Researcher: The site on the YjcQ protein from Treponema mixes methionines and aromatic rings with charged and polar groups. A binder has to cover the greasy parts without stranding the polar ones away from water. How does a 67-residue helical minibinder manage that?

The target sequence is: MKNTAKNTIVCYNANMTKAFKTIYTLLNRLEKGLDYEDFDAEKEISPKALKITENRWNAYIKMLNDAGYITGVRIDDYINGEIDIDISEISLTLQGLQYLAENTMMVRMWNAFKTVKEVKDTIVP

The starting binder is: NHHPKEDREIEMDKVEFEVSAAFNRAIAARLKEMRANGASEEEIKKFQMEEDKKFVAAMNAISKAYQ

The two are predicted to dock like this:
């Protein structure tokens, strides 16, 4: 299935890759933060740190929380329509660790990205 | 405050994430079962390749719906 693998890579689009890359980065930073006593969630996984809008960040935090991949998140809806998300106690759940470690979706996306880069580097020295 | 293009992209991201999470759960459960039953690395690789096809088809359908 060499042709099947190539078709898989060609069919991915930039928006899908961006979303998964951002989510992978967020979860990976939480996982690595387990090694440090002074993990600073605002510095590591804020909208600014992930280089995304607050609107997109809010959606991603809610998705990860609803999926059970993260915990310790408090979501406050204000009367003026503003949403405030407190991540000061955020942590990965066991399910989130399993998602990060299973090497199915994230590894397939990473391998597809790596393959395109290798072909580009070979053709354009 | 209102960003319809970004909101449409976020809606697609949500659908992609939900579908990918469902695939991951199903694949992980099946792999655990296959390994417990003594499946070879070749059988596992074949299963993963077949599931990659289904995943790509699902992602293409989502992308098309949001074009």
């Amino acid at each position: 299935m060499k042709n099947t693998a190539k078709n898989t890579i060609v069919c991915y689009n930039a928006n899908m890759t961006k979303a998964f890359k951002t989510i992978y980065t967020l979860l990976n930073r939480l996982e690595k933060g387990l090694d440090y006593e002074d993990f600073d969630a605002e510095k590591e996984i804020s909208p600014k740190a992930l280089k995304i809008t607050e609107n997109r960040w809010n959606a991603y935090i809610k998705m990860l929380n609803d999926a059970g991949y993260i915990t310790g998140v408090r979501i406050d809806d204000y009367i003026n329509g503003e949403i405030d998300i407190d991540i000061s106690e955020i942590s990965l759940t066991l399910q989130g660790l399993q998602y990060l470690a299973e090497n199915t979706m994230m590894v397939r996306m990473w391998n597809a990205f790596k393959t395109v880069k290798e072909v580009k580097d070979t053709i354009v020295p | 405050n209102h960003h319809p293009k970004e909101d449409r992209e976020i809606e697609m991201d949500k659908v992609e994430f939900e579908v990918s999470a469902a695939f991951n759960r199903a694949i992980a459960a099946r792999l655990k079962e296959m390994r417990a039953n003594g499946a070879s690395e070749e059988e596992i690789k074949k299963f993963q390749m077949e599931e990659d096809k289904k995943f790509v088809a699902a992602m293409n359908a989502i992308s098309k719906a949001y074009q």

Modeller: We can follow it by comparing each variant with the incumbent, the best design up to that point. Every structure and ranking here comes from a prediction of the interface, and none from a measurement of binding.

Researcher: What does V56E, in the binder's second helix, do?

Modeller: It ranks about the same, so the starting design remains the incumbent. The valine lies against the target's T8 and Y12, whereas the glutamate finds no steady partner. The pose also shifts. Binder Q48 reaches target M109, binder D52 trades its salt bridge with target R108 for contact with W110, and binder E16 leaves target M16. These gains and losses may cancel.

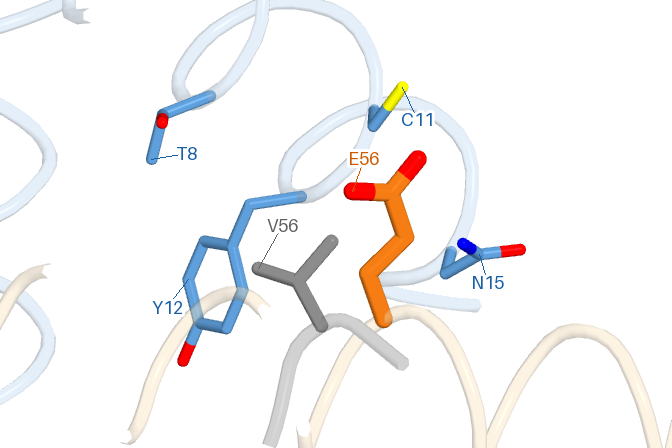
V56E, with the old side chain in gray, the new one in orange, and target T8, C11, Y12 and N15 in blue. Only one of the repeated predictions is pictured each time, with dashes for its possible hydrogen bonds; a bond that most other predictions lack is treated as absent in the text.

Researcher: And E16L, in the first helix?

Modeller: That variant ranks higher and becomes the incumbent. The glutamate touches the target's M16, and the leucine keeps that contact while also reaching target F20. Elsewhere, binder F17 loses touch with target A67. Methionine and phenylalanine offer a carboxylate little to replace the water it gives up, so a nonpolar side chain probably suits this patch better.

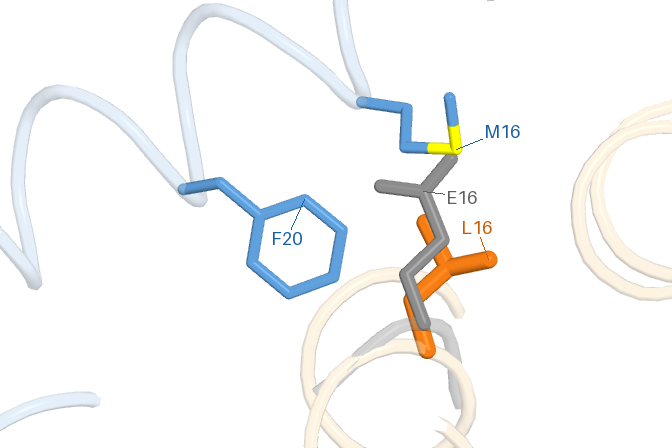
E16L beside the target's M16 and F20.

Researcher: With L16 in place, how does D52M in the second helix fare?

Modeller: The modelled interaction gets far stronger, and the substitution is carried forward. The aspartate forms a salt bridge with target R108, while the methionine settles among target M109, W110 and V119. The pose shifts too: binder N24 and I27 meet target M106, binder R25 meets target E102, and binder F55 leaves target Y12 and M105. My inference is that covering this hydrophobic cluster, together with the new seating, is worth much more than the charge pair it replaces.

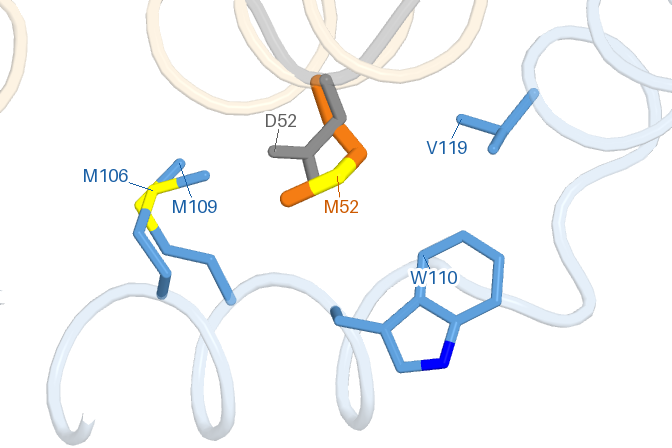
D52M, with the old binder laid onto the new pose, near target M106, M109, W110 and V119.

Researcher: What about E50M, on the same helix?

Modeller: The ranking hardly moves, and E50 stays. The glutamate sits close to the target's E118, a like charge. Methionine removes that pairing but makes no lasting contact of its own, and the salt bridge from binder K53 to target E118 disappears. Any relief from repulsion may be offset by that loss.

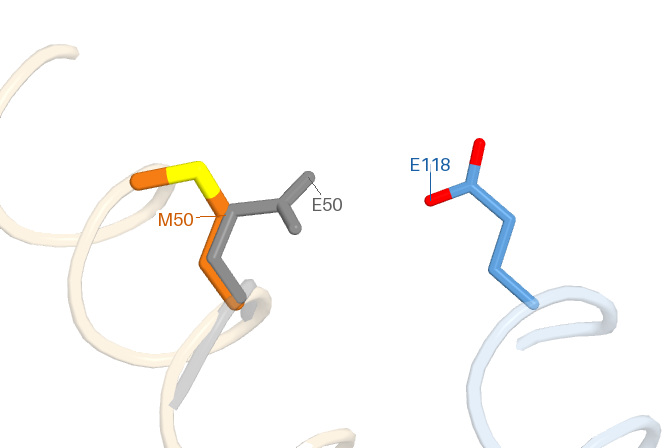
E50M and the target's E118.

Researcher: And its neighbour, M49F?

Modeller: It ranks level with the incumbent, which keeps M49. The methionine already rests against target F113, V116 and V119. Phenylalanine touches the same residues and adds E118. Both side chains appear to cover the nonpolar surface adequately, and the ring brings no evident advantage.

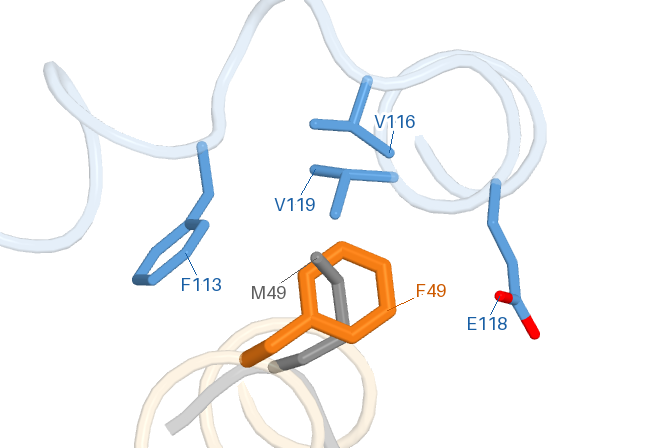
M49F with target F113, V116, E118 and V119.

Researcher: What happens with M52L?

Modeller: It is expected neither to help nor to hurt, so methionine remains. Leucine holds on to the target's M109 and W110 and exchanges V119 for F113. This suggests that the patch can accommodate a branched hydrophobic side chain of similar size about as well as a flexible, unbranched one.

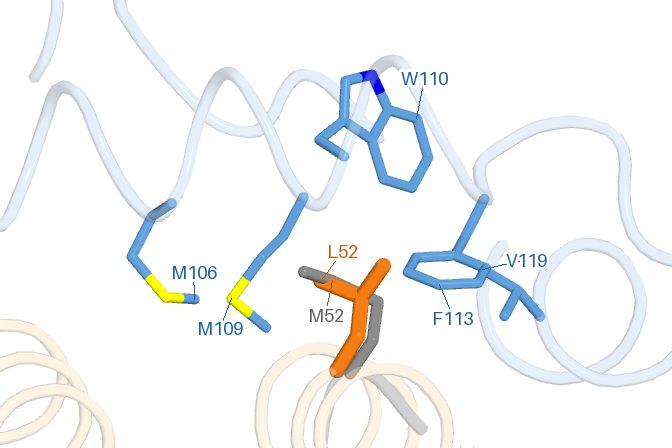
M52L among target M106, M109, W110, F113 and V119.

Researcher: How does V56I compare?

Modeller: About equally, and it is not kept. In the incumbent's pose, binder V56 lies against target W110, T122 and I123, and isoleucine meets the very same residues. Its extra carbon finds no new partner, while binder F55 loses contact with target M16.

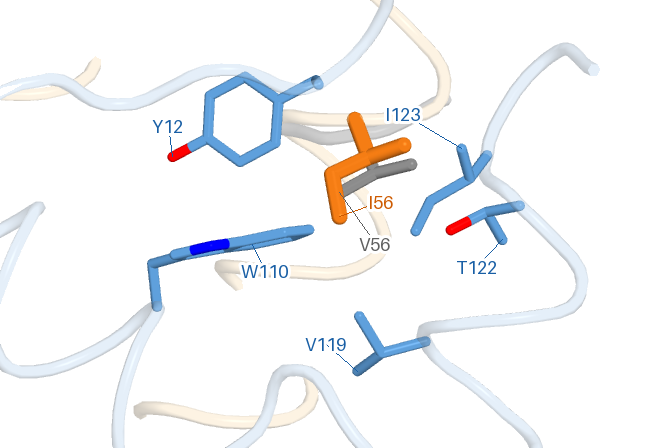
V56I near target Y12, W110, V119, T122 and I123.

Researcher: A57Y puts a much larger side chain on the second helix. What follows?

Modeller: No appreciable change in rank, so the alanine stays. Neither residue makes a consistent contact with the target. Added bulk presumably counts for little at a position that does not engage the other protein.

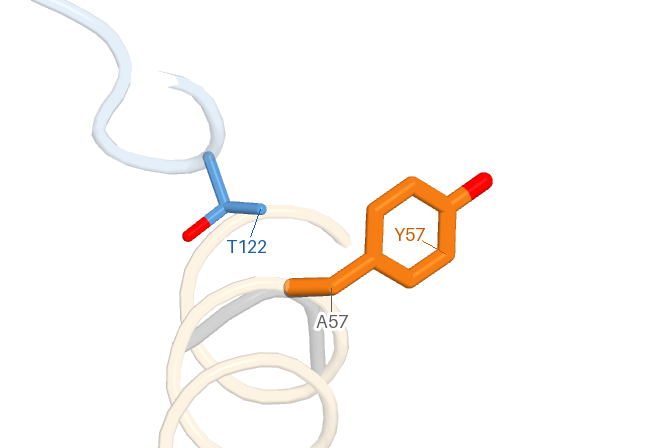
A57Y shown with the target's T122.

Researcher: Back in the first helix, what does I10K do?

Modeller: It ranks far lower, and I10 is retained. The isoleucine nestles against target N55, R56 and A59. Lysine still touches N55 and A59, and hydrogen bonds to N55, but loses R56. Nearby, binder E6 loses its hydrogen bond and contact with target T53, and binder D7 loses its hydrogen bond to N55. New contacts from binder F17, M52 and M59 to target A67, M106 and F20, respectively, do not compensate. A positive charge beside the target's arginine plausibly unsettles this end of the helix.

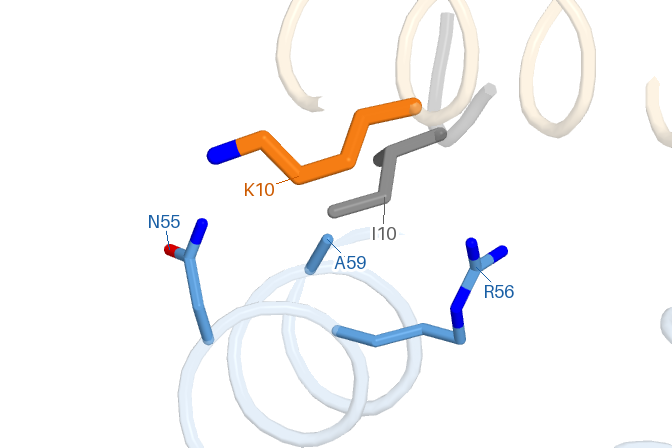
I10K beside target N55, R56 and A59.

Researcher: What about V56L, in the second helix?

Modeller: The modelled interaction is about as strong as before, and valine stays. Leucine keeps target W110 but touches Y12 in place of T122 and I123, and binder F55 again parts from target M16. Position 56 seems able to swap neighbours with little consequence.

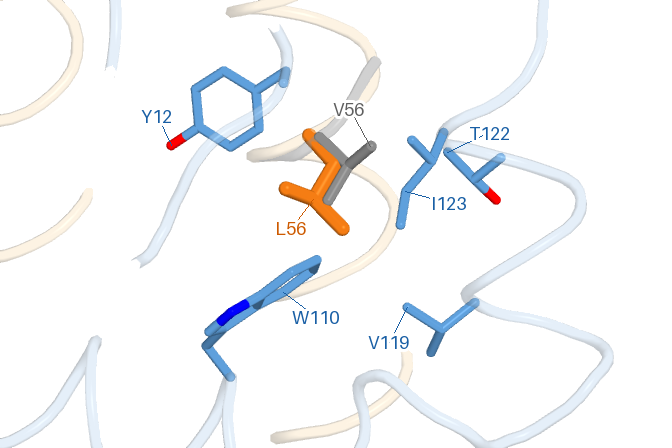
V56L with target Y12, W110, V119, T122 and I123.

Researcher: And N24M, in the first helix?

Modeller: This one ranks better and is the new incumbent. The asparagine touches only the target's M106. Methionine keeps that contact and extends along target Y99, E102 and N103, although binder F55 loses target M16. A long, flexible, nonpolar side chain can lie against an aromatic ring and against the carbon portions of polar residues, and that broader fit is the likely source of the gain.

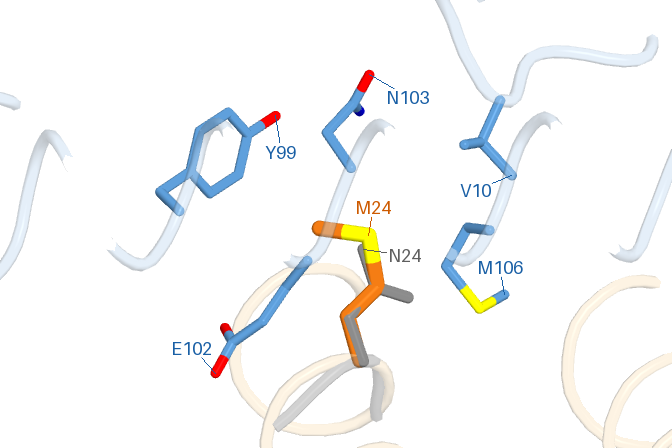
N24M among target V10, Y99, E102, N103 and M106.

Researcher: From there, what does M24A do?

Modeller: It is expected to hurt, so M24 stays. Alanine still touches target E102 and M106 but falls short of Y99 and N103. Contacts on the binder's second helix rearrange as well: M52, K53 and V56 gain target F113 while Q48 loses it, and M49 and K53 no longer rest against target V119 and E118, respectively. The result fits the idea that reach matters at position 24.

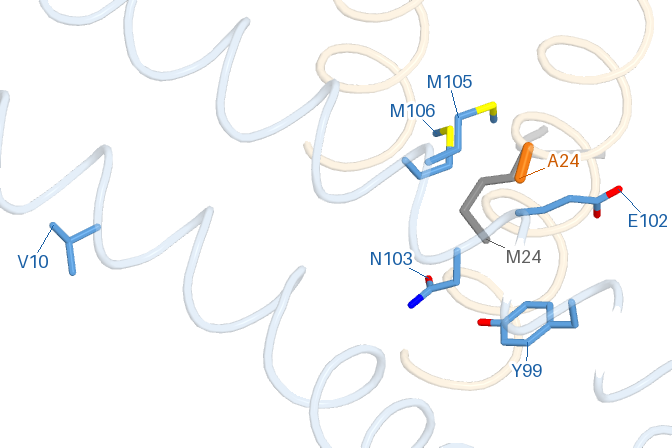
M24A with target V10, Y99, E102, N103, M105 and M106.

Researcher: How does K45R, in the second helix, rank?

Modeller: Much the same, leaving the incumbent as it is. Lysine and arginine both lean on the target's F113, and binder M49 loses target V116 in the variant. Either long, positively charged side chain appears adequate beside that ring.

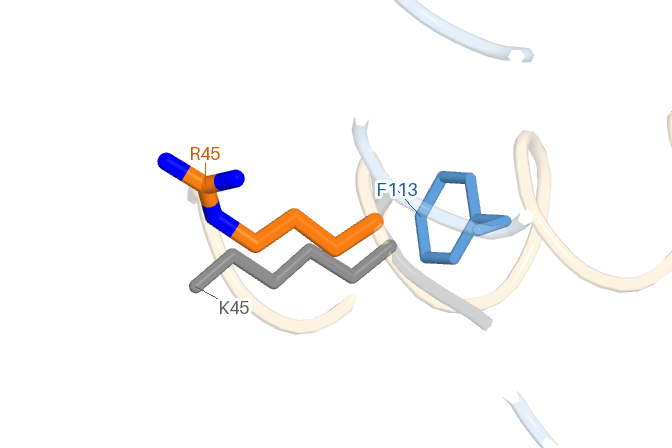
K45R next to the target's F113.

Researcher: And M24S?

Modeller: The modelled interaction gets weaker, and methionine is kept. Serine retains target M106 but gives up Y99, E102 and N103. Elsewhere, binder M52 gains target F113, binder N60 hydrogen bonds to target N13, and binder S63 meets target N15, while binder M49 loses target V119. Asparagine, alanine and serine all rank below methionine here. Since alanine is nonpolar, polarity alone is unlikely to explain the pattern, and length probably matters.

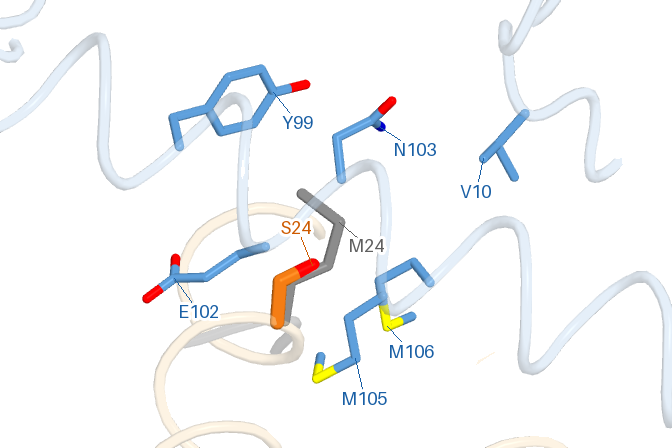
M24S near target V10, Y99, E102, N103, M105 and M106.

Researcher: What is the effect of M52I?

Modeller: It ranks alongside the incumbent and is not adopted. Isoleucine meets target M109, W110 and V119, just as methionine does, though binder M49 loses V119 and binder V56 loses target I123. With methionine, leucine and isoleucine all comparable, position 52 seems to depend on hydrophobic bulk more than on exact shape.

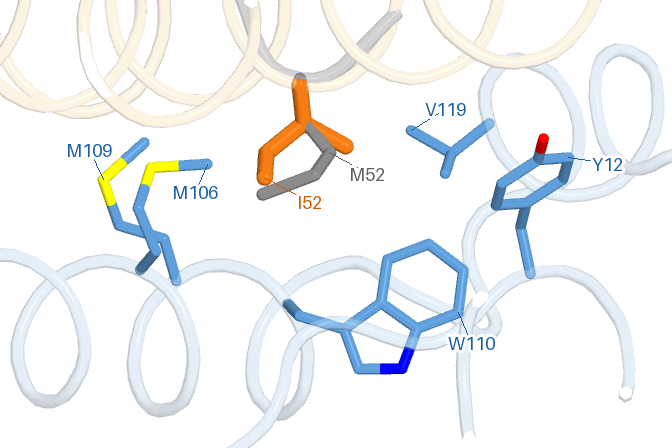
M52I with target Y12, M106, M109, W110 and V119.

Researcher: F17Y adds a hydroxyl to a ring in the first helix. How does that fare?

Modeller: It ranks far worse, so F17 remains. Both rings sit among target I23, M63, L64, Y69 and Y99, and the only contact lost is between binder M49 and target V119. The contacts therefore do not explain the drop. One possibility is that this largely hydrophobic pocket leaves the hydroxyl cramped or without a good hydrogen bond partner.

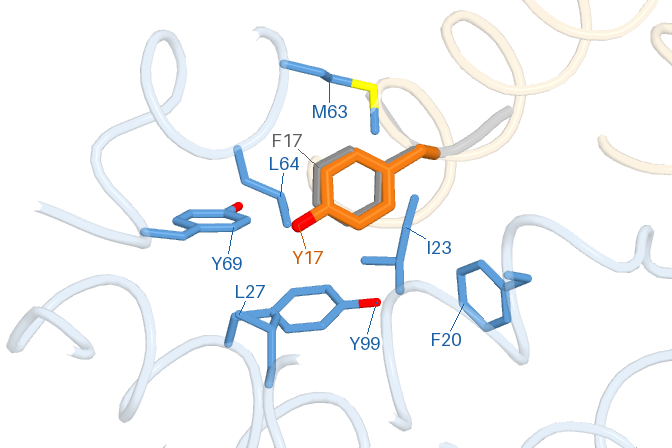
F17Y among target F20, I23, L27, M63, L64, Y69 and Y99.

Researcher: What about M59L, in the second helix?

Modeller: The ranking is essentially unchanged, and M59 stays. Leucine preserves the contact with target M16 and adds target Y12, while binder M49 slips away from target V119. Either nonpolar side chain seems to serve here.

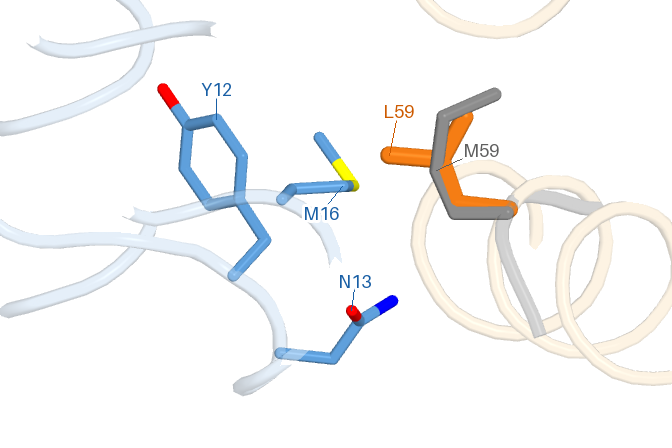
M59L beside target Y12, N13 and M16.

Researcher: And F17D?

Modeller: It ranks far lower, and the incumbent stands. Phenylalanine occupies the pocket formed by target I23, M63, L64, Y69 and Y99. With aspartate, the binder cannot be placed reliably, so there are no new contacts to describe. A short, charged side chain would probably leave the pocket largely empty and be costly to pull out of water.

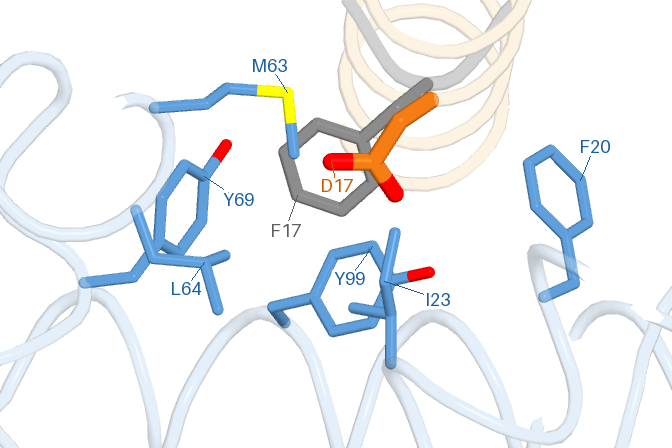
F17D, with the variant laid onto the earlier design's pose, near target F20, I23, M63, L64, Y69 and Y99.

Researcher: How does R25N, also in the first helix, do?

Modeller: It ranks about the same, so arginine stays. R25 lies along target Q98 and E102 and forms a salt bridge with E102. Asparagine makes just a hydrogen bond to E102, and binder M49 loses target V119. The salt bridge appears dispensable, at least when another polar contact replaces it.

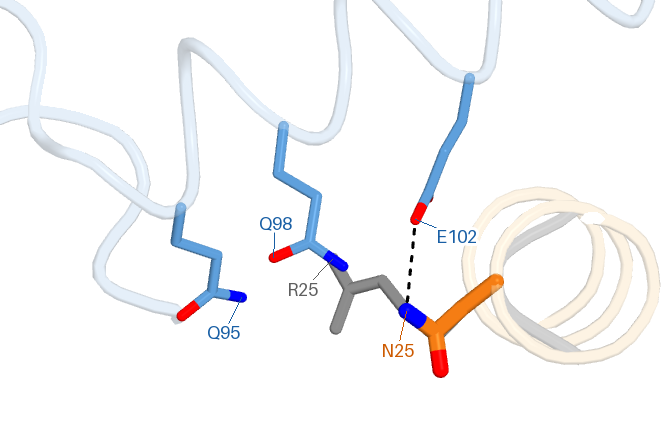
R25N with target Q95, Q98 and E102.

Researcher: Which design comes out best overall?

Modeller: The one carrying E16L/N24M/D52M, which ranks far higher than the start and has a confidently predicted interface.

Its sequence is: NHHPKEDREIEMDKVLFEVSAAFMRAIAARLKEMRANGASEEEIKKFQMEEMKKFVAAMNAISKAYQ

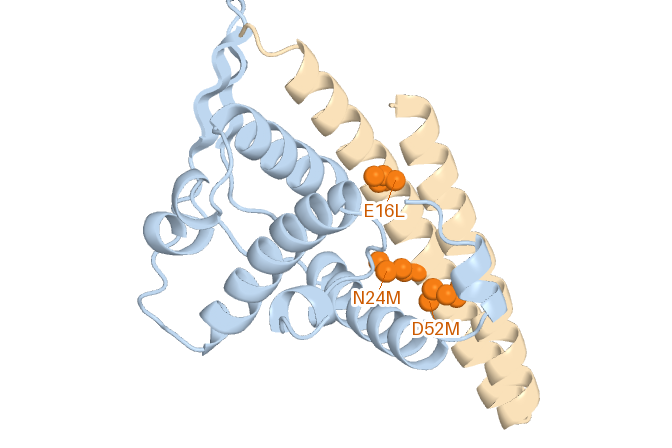
The whole final complex, with the target in pale blue, the binder in pale orange and the side chains of E16L/N24M/D52M as orange spheres.

Researcher: What does this target want from a binder, then?

Modeller: The predictions favor a hydrophobic face spread across both binder helices. On the first, they favor phenylalanine at 17 for the pocket around target I23, M63 and L64, and isoleucine at 10 beside target R56 and A59. Leucine at 16 covers target M16 and F20, and the long methionine at 24 reaches from target Y99 to M106. On the second helix, position 52 brings the largest predicted gain, and methionine, leucine or isoleucine all suit the patch at target M109 and W110.

Polar contacts border that face. Binder E6 and D7 hydrogen bond to target N55, binder E9 and D13 pair with target R56, and binder K53 pairs with target E118, though no variant tests these residues directly. Binder positions 25, 45, 49, 50, 56, 57 and 59 tolerate the substitutions tried without gaining from them.

The choices expected to hurt are an acidic residue at binder position 16 or 52, a short side chain at 24, lysine at 10, and aspartate or even tyrosine at 17.